Fitting a minibinder to a Sulfurimonas beta-lactamase

The site on this Sulfurimonas beta-lactamase poses a problem in mixed chemistry. Its helices display aliphatic and aromatic side chains, which favor burial, close to acidic ones, which are costly to take out of water without a polar partner. A 63-residue minibinder has to accommodate both.

Target sequence: MKKLLVFFLFINSLFAYENDDAHKYGIVYYVTKDYEKSKLAFEQSISNCPKCNTDSYFYLALHYTYNRGTEKNLQKAFELYLKGSELGSAAAQYGLAEQYRWGTGTAQDTQKAVYWFKKAIEQKTDDASVESMLNLGVVYYNGEGNVAVDKKLAYKYLIKCVDSDLSVPGAQETCQKNLDIICNESPWACK

Starting binder: MKELKKELEELKKAIKFYEKRLKELKEEIKKGYSFIDERAYRSLKKLFESLFKEYKEIEKKLK

The predicted pose of the binder on its target:
């Protein structure tokens, strides 16, 4: 079947995206900076099947977080991250955790950020899981918000990040830098 | 045959366009790590590889 070529030929047409193809169009429009069409495509993906491409909630939330094809609306972004998170999107769980961590679109609650970072980490096969290992490690290293310093837990999540089978070079480099700091400063935590 | 040659020409245009965008995005990532940009790059790279594979299949059929 020639669905991939048809997908390309319809990049400039909202009527060409239906069912599982709308999510792919959303990504293409996003990376080509056609944010208005990207936003509409992710909305269509959710409308066609609310539970099929749960990462559509993550990408749609990015539009509201960074005013891409719409006005910035952190509360709307929070609602989208929450919905995608409940549906099992690791990317949405990561985004929701970051919102709780920084108090963007919701009241700051670092314990809830830890919860959602852990949910994202459980997905294992998504690059958001590796990014969540990094950020959760940093949360424990610093003792952010209502989360106490725990250098052993920081080490645990940072080493999981470095050792991940998924290639996420920026995150894994940052994880290694933080491990080097912790292990030089507190060698007992790396034992 | 005429349809395949037209299809191949359209694929050439798409491949060139996305190859340029991949280069631009890779350079943006070098300036500073962003999970969102790196995820976008990986998604676009998968699409490009799929389009390039389809192009090679059609090119074979025209020989």
């Amino acid at each position: 079947m020639k669905k991939l070529l048809v997908f390309f030929l319809f990049i400039n047409s909202l009527f060409a995206y239906e069912n599982d193809d709308a999510h792919k169009y959303g990504i293409v429009y996003y990376v080509t900076k056609d944010y208005e069409k990207s936003k509409l495509a992710f909305e269509q993906s959710i409308s066609n099947c609310p539970k099929c491409n749960t990462d559509s909630y993550f990408y749609l939330a990015l539009h509201y977080t960074y005013n891409r094809g719409t006005e910035k609306n952190l509360q709307k972004a929070f609602e989208l991250y929450l919905k995608g998170s409940e549906l099992g999107s690791a990317a949405a769980q990561y985004g929701l955790a970051e919102q709780y961590r920084w108090g963007t679109g919701t009241a700051q609650d670092t314990q809830k950020a830890v919860y959602w970072f852990k949910k994202a980490i459980e997905q294992k096969t998504d690059d958001a899981s590796v990014e969540s290992m990094l950020n959760l490690g940093v949360v424990y290293y610093n003792g952010e918000g209502n989360v106490a310093v725990d250098k052993k837990l920081a080490y645990k999540y940072l080493i999981k990040c470095v050792d991940s089978d998924l290639s996420v070079p920026g995150a894994q480099e940052t994880c290694q830098k933080n491990l080097d700091i912790i292990c030089n400063e507190s060698p007992w935590a790396c034992k | 045959m005429k349809e395949l040659k037209k299809e191949l020409e359209e694929l050439k245009k798409a491949i060139k366009f996305y190859e340029k965008r991949l280069k631009e995005l890779k350079e943006e990532i070098k300036k500073g790590y962003s999970f969102i940009d790196e995820r976008a790059y990986r998604s676009l790279k998968k699409l490009f590889e799929s389009l390039f594979k389809e192009y090679k299949e059609i090119e074979k059929k025209l020989k």

All structures here are computed, and each gain or loss in binding is a prediction that no experiment has checked. Every design is compared with the parent, the best binder so far. The first parent is the starting sequence, which cannot be placed reliably on the target.

1. Changing arginine 39 to lysine and serine 43 to aspartate, both in the binder's second helix, is expected to help. A defined complex emerges, with Lys39 lying against the target's Phe58 and Ala91 and forming salt bridges to its Asp55 and Asp126. Binder Asp43 touches target Ile27 and hydrogen-bonds to Tyr59, despite the nearby negative charge of Asp55. The two contributions cannot be separated, and both substitutions pass into the new parent.

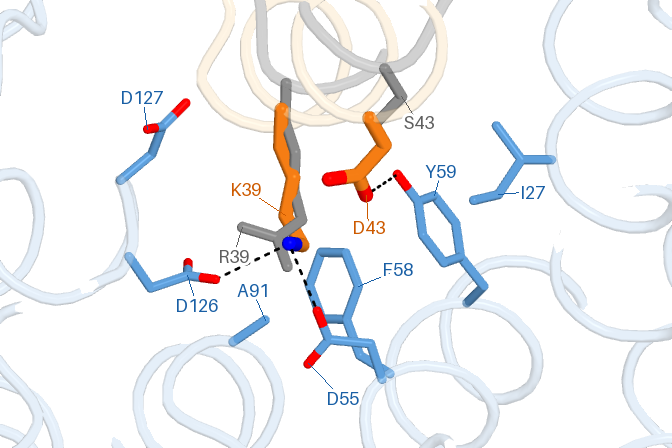
Arginine 39 to lysine and serine 43 to aspartate near target Asp55, Phe58, Tyr59 and Asp126, with old side chains gray, new ones orange and target residues blue. The close-ups each come from a single predicted structure, whose polar contacts are dashed; the text follows the consensus of the predictions, so the two can differ.

2. Leucine 25 to lysine, glutamate 28 to isoleucine and leucine 44 to arginine are together expected to hurt badly, and the binder loses its defined position. In the parent, both leucines rest on target Val31, while binder Glu28 pairs with target Lys33. Putting charges against a valine and removing a salt bridge could each be costly.

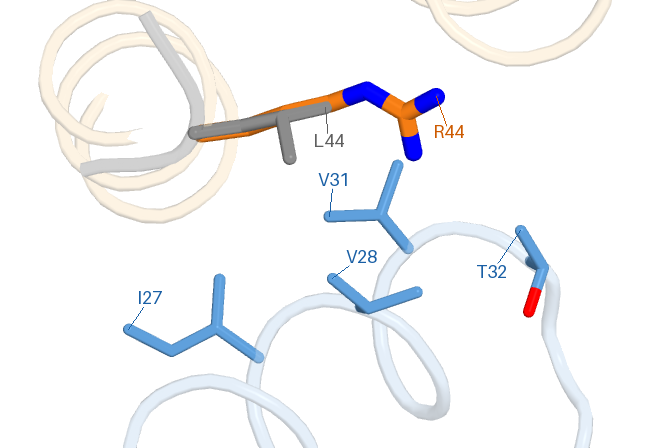
Leucine 44 to arginine beside target Ile27, Val28, Val31 and Thr32.

3. With alanine 14 to glutamine, lysine 39 to isoleucine and arginine 42 to lysine, predicted binding falls sharply and no reliable complex remains. Binder Ala14 has no lasting contact to lose, but Arg42 engages target Asp127 and the backbone of Ser167. Position 39 is a plausible culprit, since isoleucine offers nothing polar to the aspartates that Lys39 reaches.

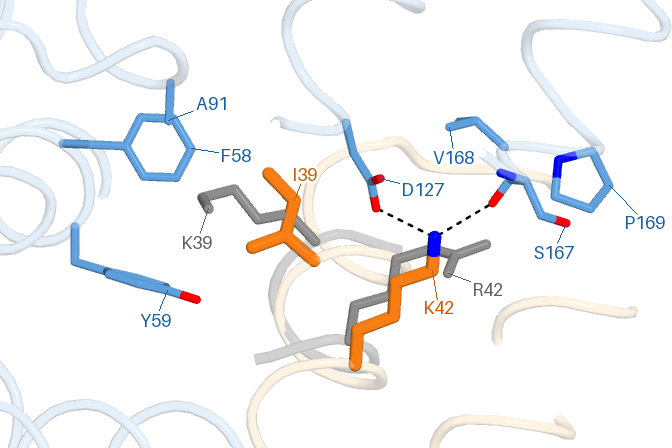
Lysine 39 to isoleucine and arginine 42 to lysine, with target Phe58, Tyr59, Asp127 and Ser167.

4. Leucine 25 to valine with lysine 39 to tryptophan is expected to hurt, leaving the docking uncertain. The shorter valine may not reach target Val31, and a rigid indole may fit poorly where lysine runs past target Phe58 to Asp55 and Asp126.

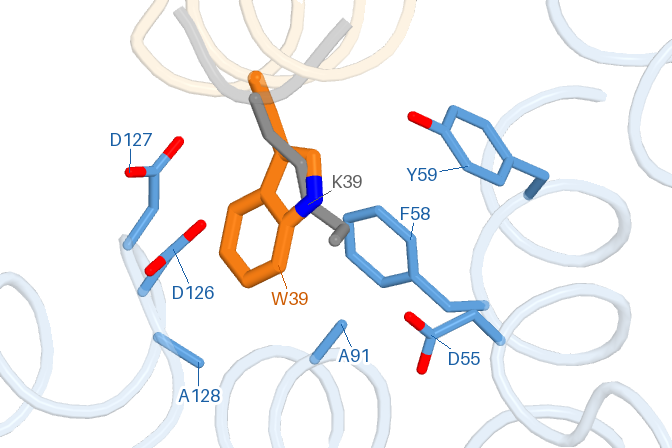
Lysine 39 to tryptophan among target Asp55, Phe58, Ala91 and Asp126.

5. Isoleucine 36 to tryptophan, on its own, is expected to hurt. The parent's Ile36, in the second helix, nestles against target Tyr30, Leu62 and Tyr66, whereas the variant finds no dependable placement. Both side chains are hydrophobic, so size or shape is the likely obstacle.

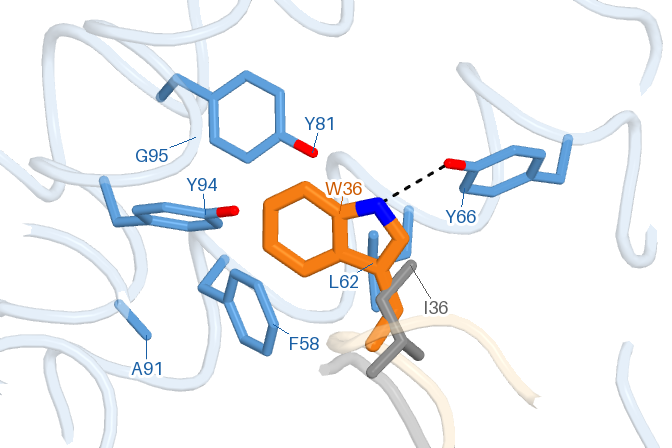
Isoleucine 36 to tryptophan near target Phe58, Leu62, Tyr66 and Tyr94.

6. Turning aspartate 43 to isoleucine is expected to hurt severely, and the modelled complex becomes unreliable. On paper, isoleucine suits target Ile27 and removes a repulsion with Asp55. It cannot hydrogen-bond to target Tyr59, however, which suggests that this bond outweighs the awkward charge.

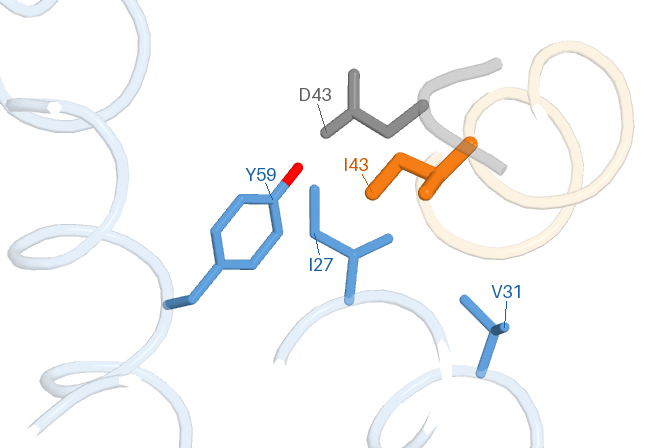
Aspartate 43 to isoleucine beside target Ile27, Val31 and Tyr59.

7. Arginine 42 to asparagine is expected to make little difference, so the parent stays. Asn42 replaces the salt bridge to target Asp127 with a hydrogen bond and gives up the Ser167 backbone. Elsewhere, binder Glu38 gains a hydrogen bond to the backbone of target Gly170, while binder Phe35 leaves target Phe58. A positive charge at 42 appears optional.

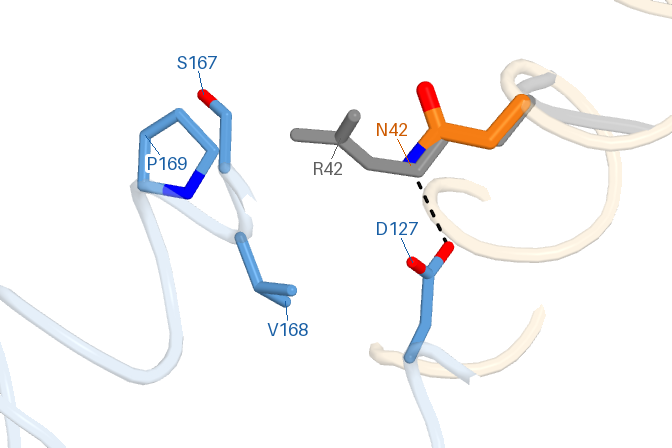
Arginine 42 to asparagine near target Asp127 and Ser167.

8. Substituting isoleucine 36 to phenylalanine is expected to hurt, with no clear binding mode left. This ring is smaller than tryptophan's, yet it too falls short of isoleucine. The space by target Tyr30, Leu62 and Tyr66 seems better suited to a compact, branched side chain.

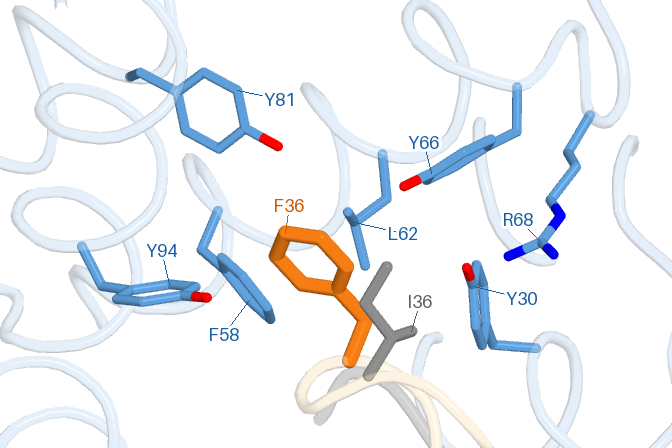
Isoleucine 36 to phenylalanine among target Tyr30, Leu62 and Tyr66.

9. Tyrosine 18 to leucine, in the first helix, is expected to help, and this design becomes the parent. Tyr18 leans on target Val28, which Leu18 only grazes. The binder shifts, however, bringing its Leu44 against target Ile27. The benefit may come from the smaller side chain letting the helices settle differently.

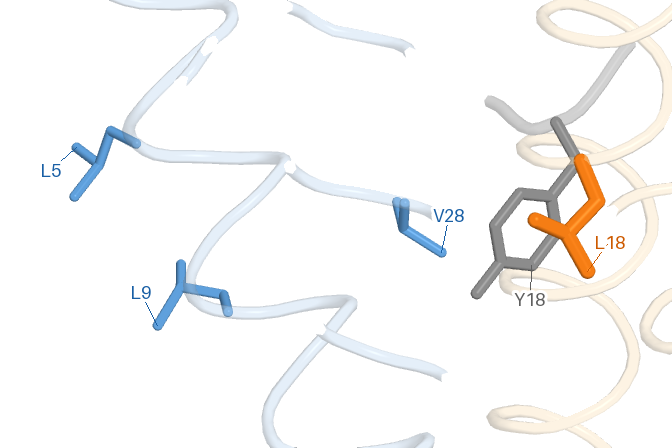
Tyrosine 18 to leucine with target Leu5, Leu9 and Val28.

10. Combining lysine 13 to arginine, aspartate 43 to serine and leucine 47 to histidine is expected to do major harm, and the binder's placement becomes unclear. Binder Lys13 makes no persistent contact, while Leu47 lies along target Lys24. Serine may be too short to keep Asp43's hydrogen bond to target Tyr59, which would fit design 6, though histidine could share the blame.

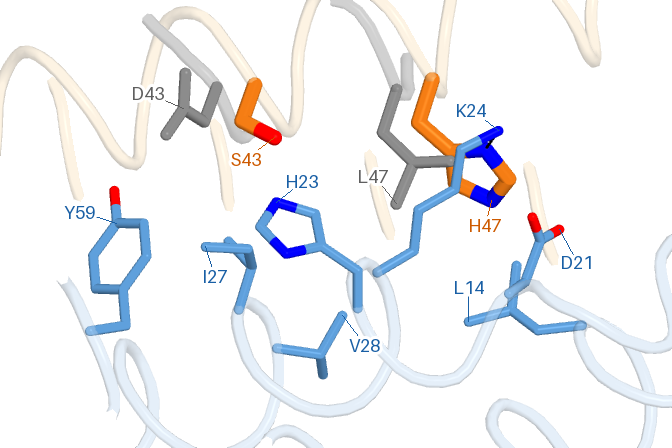
Aspartate 43 to serine and leucine 47 to histidine near target Lys24, Ile27 and Tyr59.

11. Enlarging alanine 40 to leucine is expected to help. From the second helix, Ala40 only brushes target Ile27, Val31 and Tyr59, whereas Leu40 sits firmly against Tyr30, Val31 and Tyr59. The added carbons probably fill a hydrophobic gap, and Leu40 is carried forward.

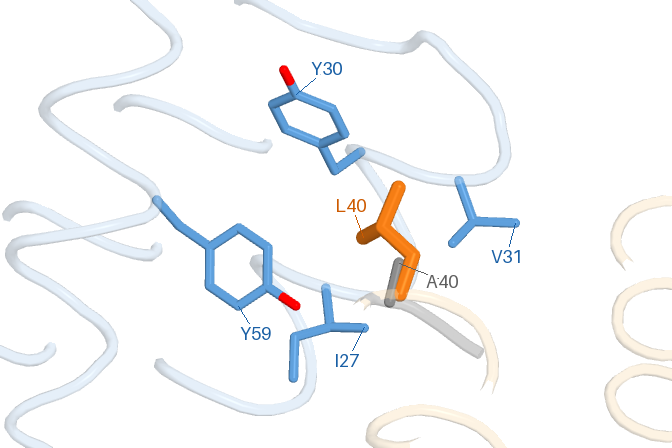
Alanine 40 to leucine among target Ile27, Tyr30, Val31 and Tyr59.

12. Arginine 21 to histidine leaves predicted binding about level. In the first helix, His21 keeps the arginine's contact with target Val31 and adds Thr32. The extra contact brings no clear benefit, and the parent retains Arg21.

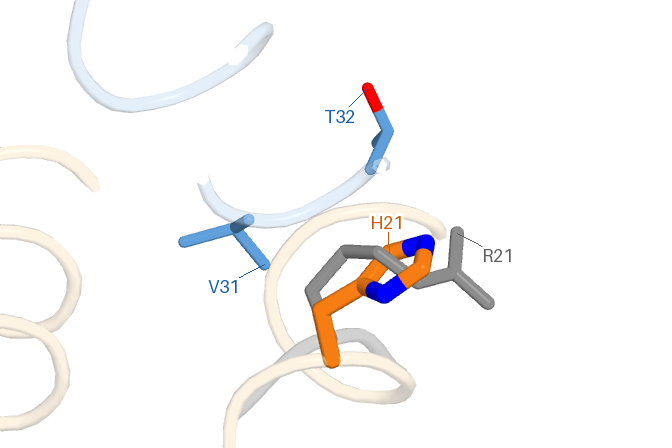
Arginine 21 to histidine beside target Val31 and Thr32.

13. Leucine 25 to phenylalanine, phenylalanine 35 to asparagine and isoleucine 36 to tryptophan are expected to hurt greatly, leaving no trustworthy complex. Binder Leu25 only skims target Val31, but Phe35 is surrounded by target Phe58, Tyr94, Asp127, Ala128 and Glu131, a surface asparagine probably cannot cover. Trp36, displacing the isoleucine from target Leu62 and Tyr66, is already unfavorable alone.

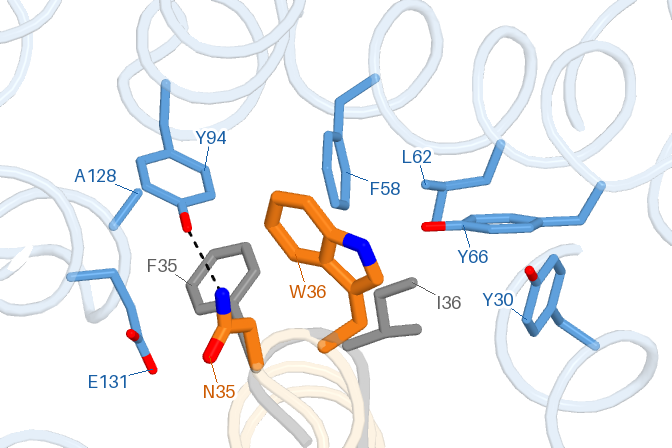
Isoleucine 36 to tryptophan and phenylalanine 35 to asparagine near target Phe58, Leu62, Tyr66, Tyr94 and Glu131.

14. For methionine 1 to aspartate, the expected effect is negligible. Neither residue at the binder's N-terminus keeps hold of the target, and the parent is unchanged.

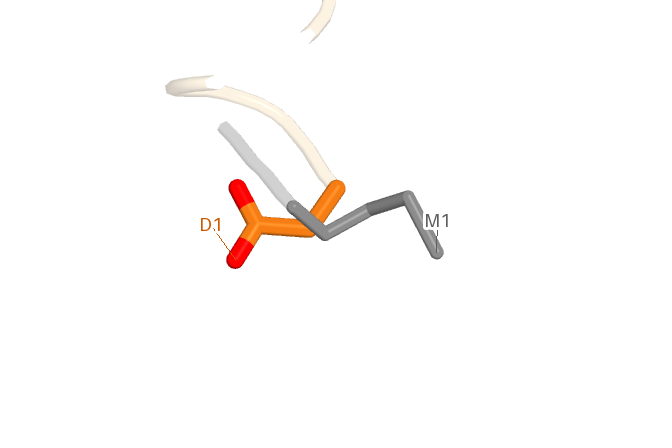
Methionine 1 to aspartate, with the old binder laid onto the new pose and no target residue near enough to draw.

15. Phenylalanine 17 to tyrosine, leucine 25 to phenylalanine and lysine 39 to tyrosine are expected to be neutral overall and are not kept. Tyr17 loosens the contact with target Val28, while Phe25 firms up the one with Val31. Tyr39 still lies against target Phe58, Tyr59 and Ala91, and it replaces the salt bridges to Asp55 and Asp126 with hydrogen bonds. Among other rearrangements, binder Arg42 switches its salt bridge from target Asp127 to Asp126. In this setting, a neutral donor seems able to stand in for lysine.

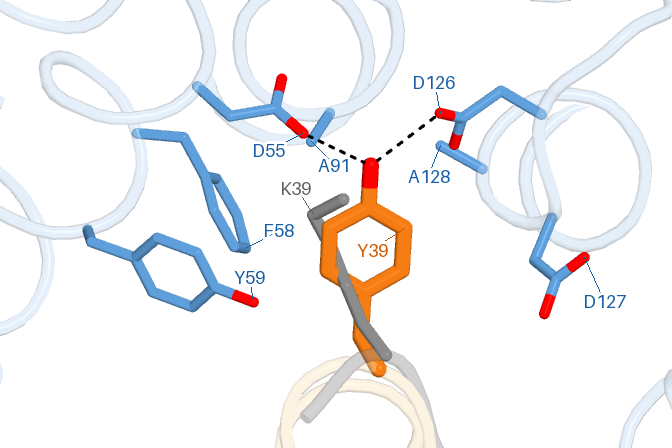
Lysine 39 to tyrosine among target Asp55, Phe58, Tyr59 and Asp126.

16. Making glutamate 10 to leucine, tyrosine 33 to glutamate and leucine 40 to asparagine is expected to hurt heavily, and the binder no longer docks convincingly. Binder Glu10 touches target Phe10 in the parent, and the loop residue Tyr33 hydrogen-bonds to target Glu131 while covering Gly170 and Ala171. Glutamate there would probably repel Glu131, and Asn40 would put a polar amide in the hydrophobic gap of design 11.

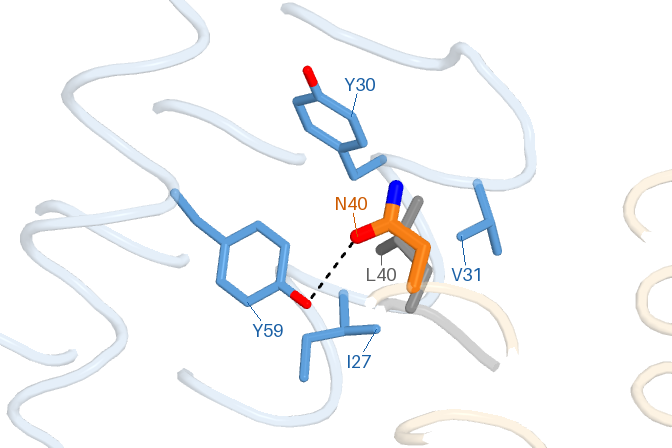
Leucine 40 to asparagine beside target Tyr30, Val31 and Tyr59.

17. Arginine 21 to histidine, glutamate 38 to leucine and leucine 47 to isoleucine are together expected to help, and all enter the parent. Leu38 rests on target Asp127, where Glu38 brought a like charge. Ile47 keeps target Lys24 and adds Ile27, and His21 again reaches target Thr32, although binder Lys39 loses its salt bridge to target Asp126. Since His21 alone changes little, the gain may come from relieved repulsion at 38, a closer fit at 47, or the combination.

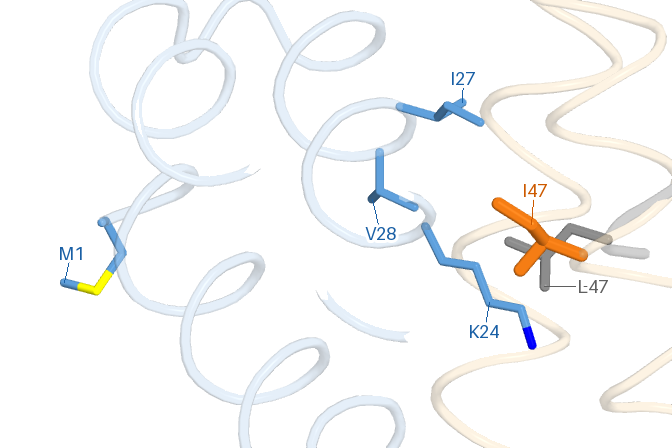
Leucine 47 to isoleucine near target Lys24, Ile27 and Val28.

18. Isoleucine 15 to leucine is expected neither to help nor to hurt. This first-helix position has no sustained target contact with either isomer, and the parent stands.

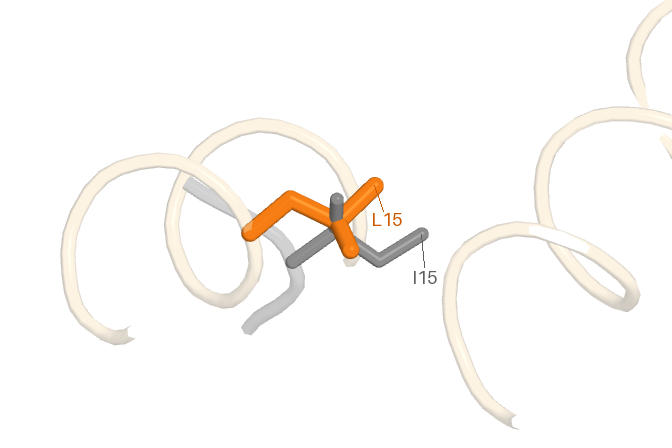
Isoleucine 15 to leucine, with no target residue close enough to be drawn.

The best binder overall is design 17, carrying Leu18, His21, Leu38, Lys39, Leu40, Asp43 and Ile47. It has a confidently modelled interface and is predicted to bind far better than the starting sequence.

Final binder: MKELKKELEELKKAIKFLEKHLKELKEEIKKGYSFIDLKLYRDLKKIFESLFKEYKEIEKKLK

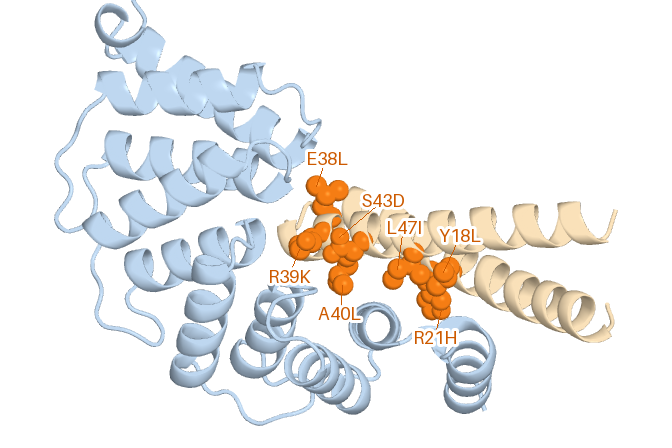
The final complex, with the target pale blue, the binder pale orange and side chains that differ from the start as orange spheres.

The predictions favor a binder whose second helix carries most of the interface. It needs a compact, branched hydrophobe at 36 for target Leu62 and Tyr66, and leucine at 40 for target Tyr30, Val31 and Tyr59. Binder Phe35 covers the surface around target Phe58 and Tyr94, while Leu44, Ile47 and Leu51 continue the nonpolar stripe. In the first helix, Phe17, His21 and Leu25 cover target Val28, Val31 and Thr32, and leucine is preferred to tyrosine at 18.

The favored polar groups are precisely placed: aspartate at 43 for target Tyr59, a long donor such as lysine or perhaps tyrosine at 39 for target Asp55, arginine or asparagine at 42 for target Asp127, and tyrosine at 33 for target Glu131. The clearest things to avoid are aromatic rings at 36 and isoleucine in place of Asp43. Designs with several substitutions also argue, less directly, against charges facing target Val31, small polar residues at 35 or 40, and acids facing target Asp127 or Glu131.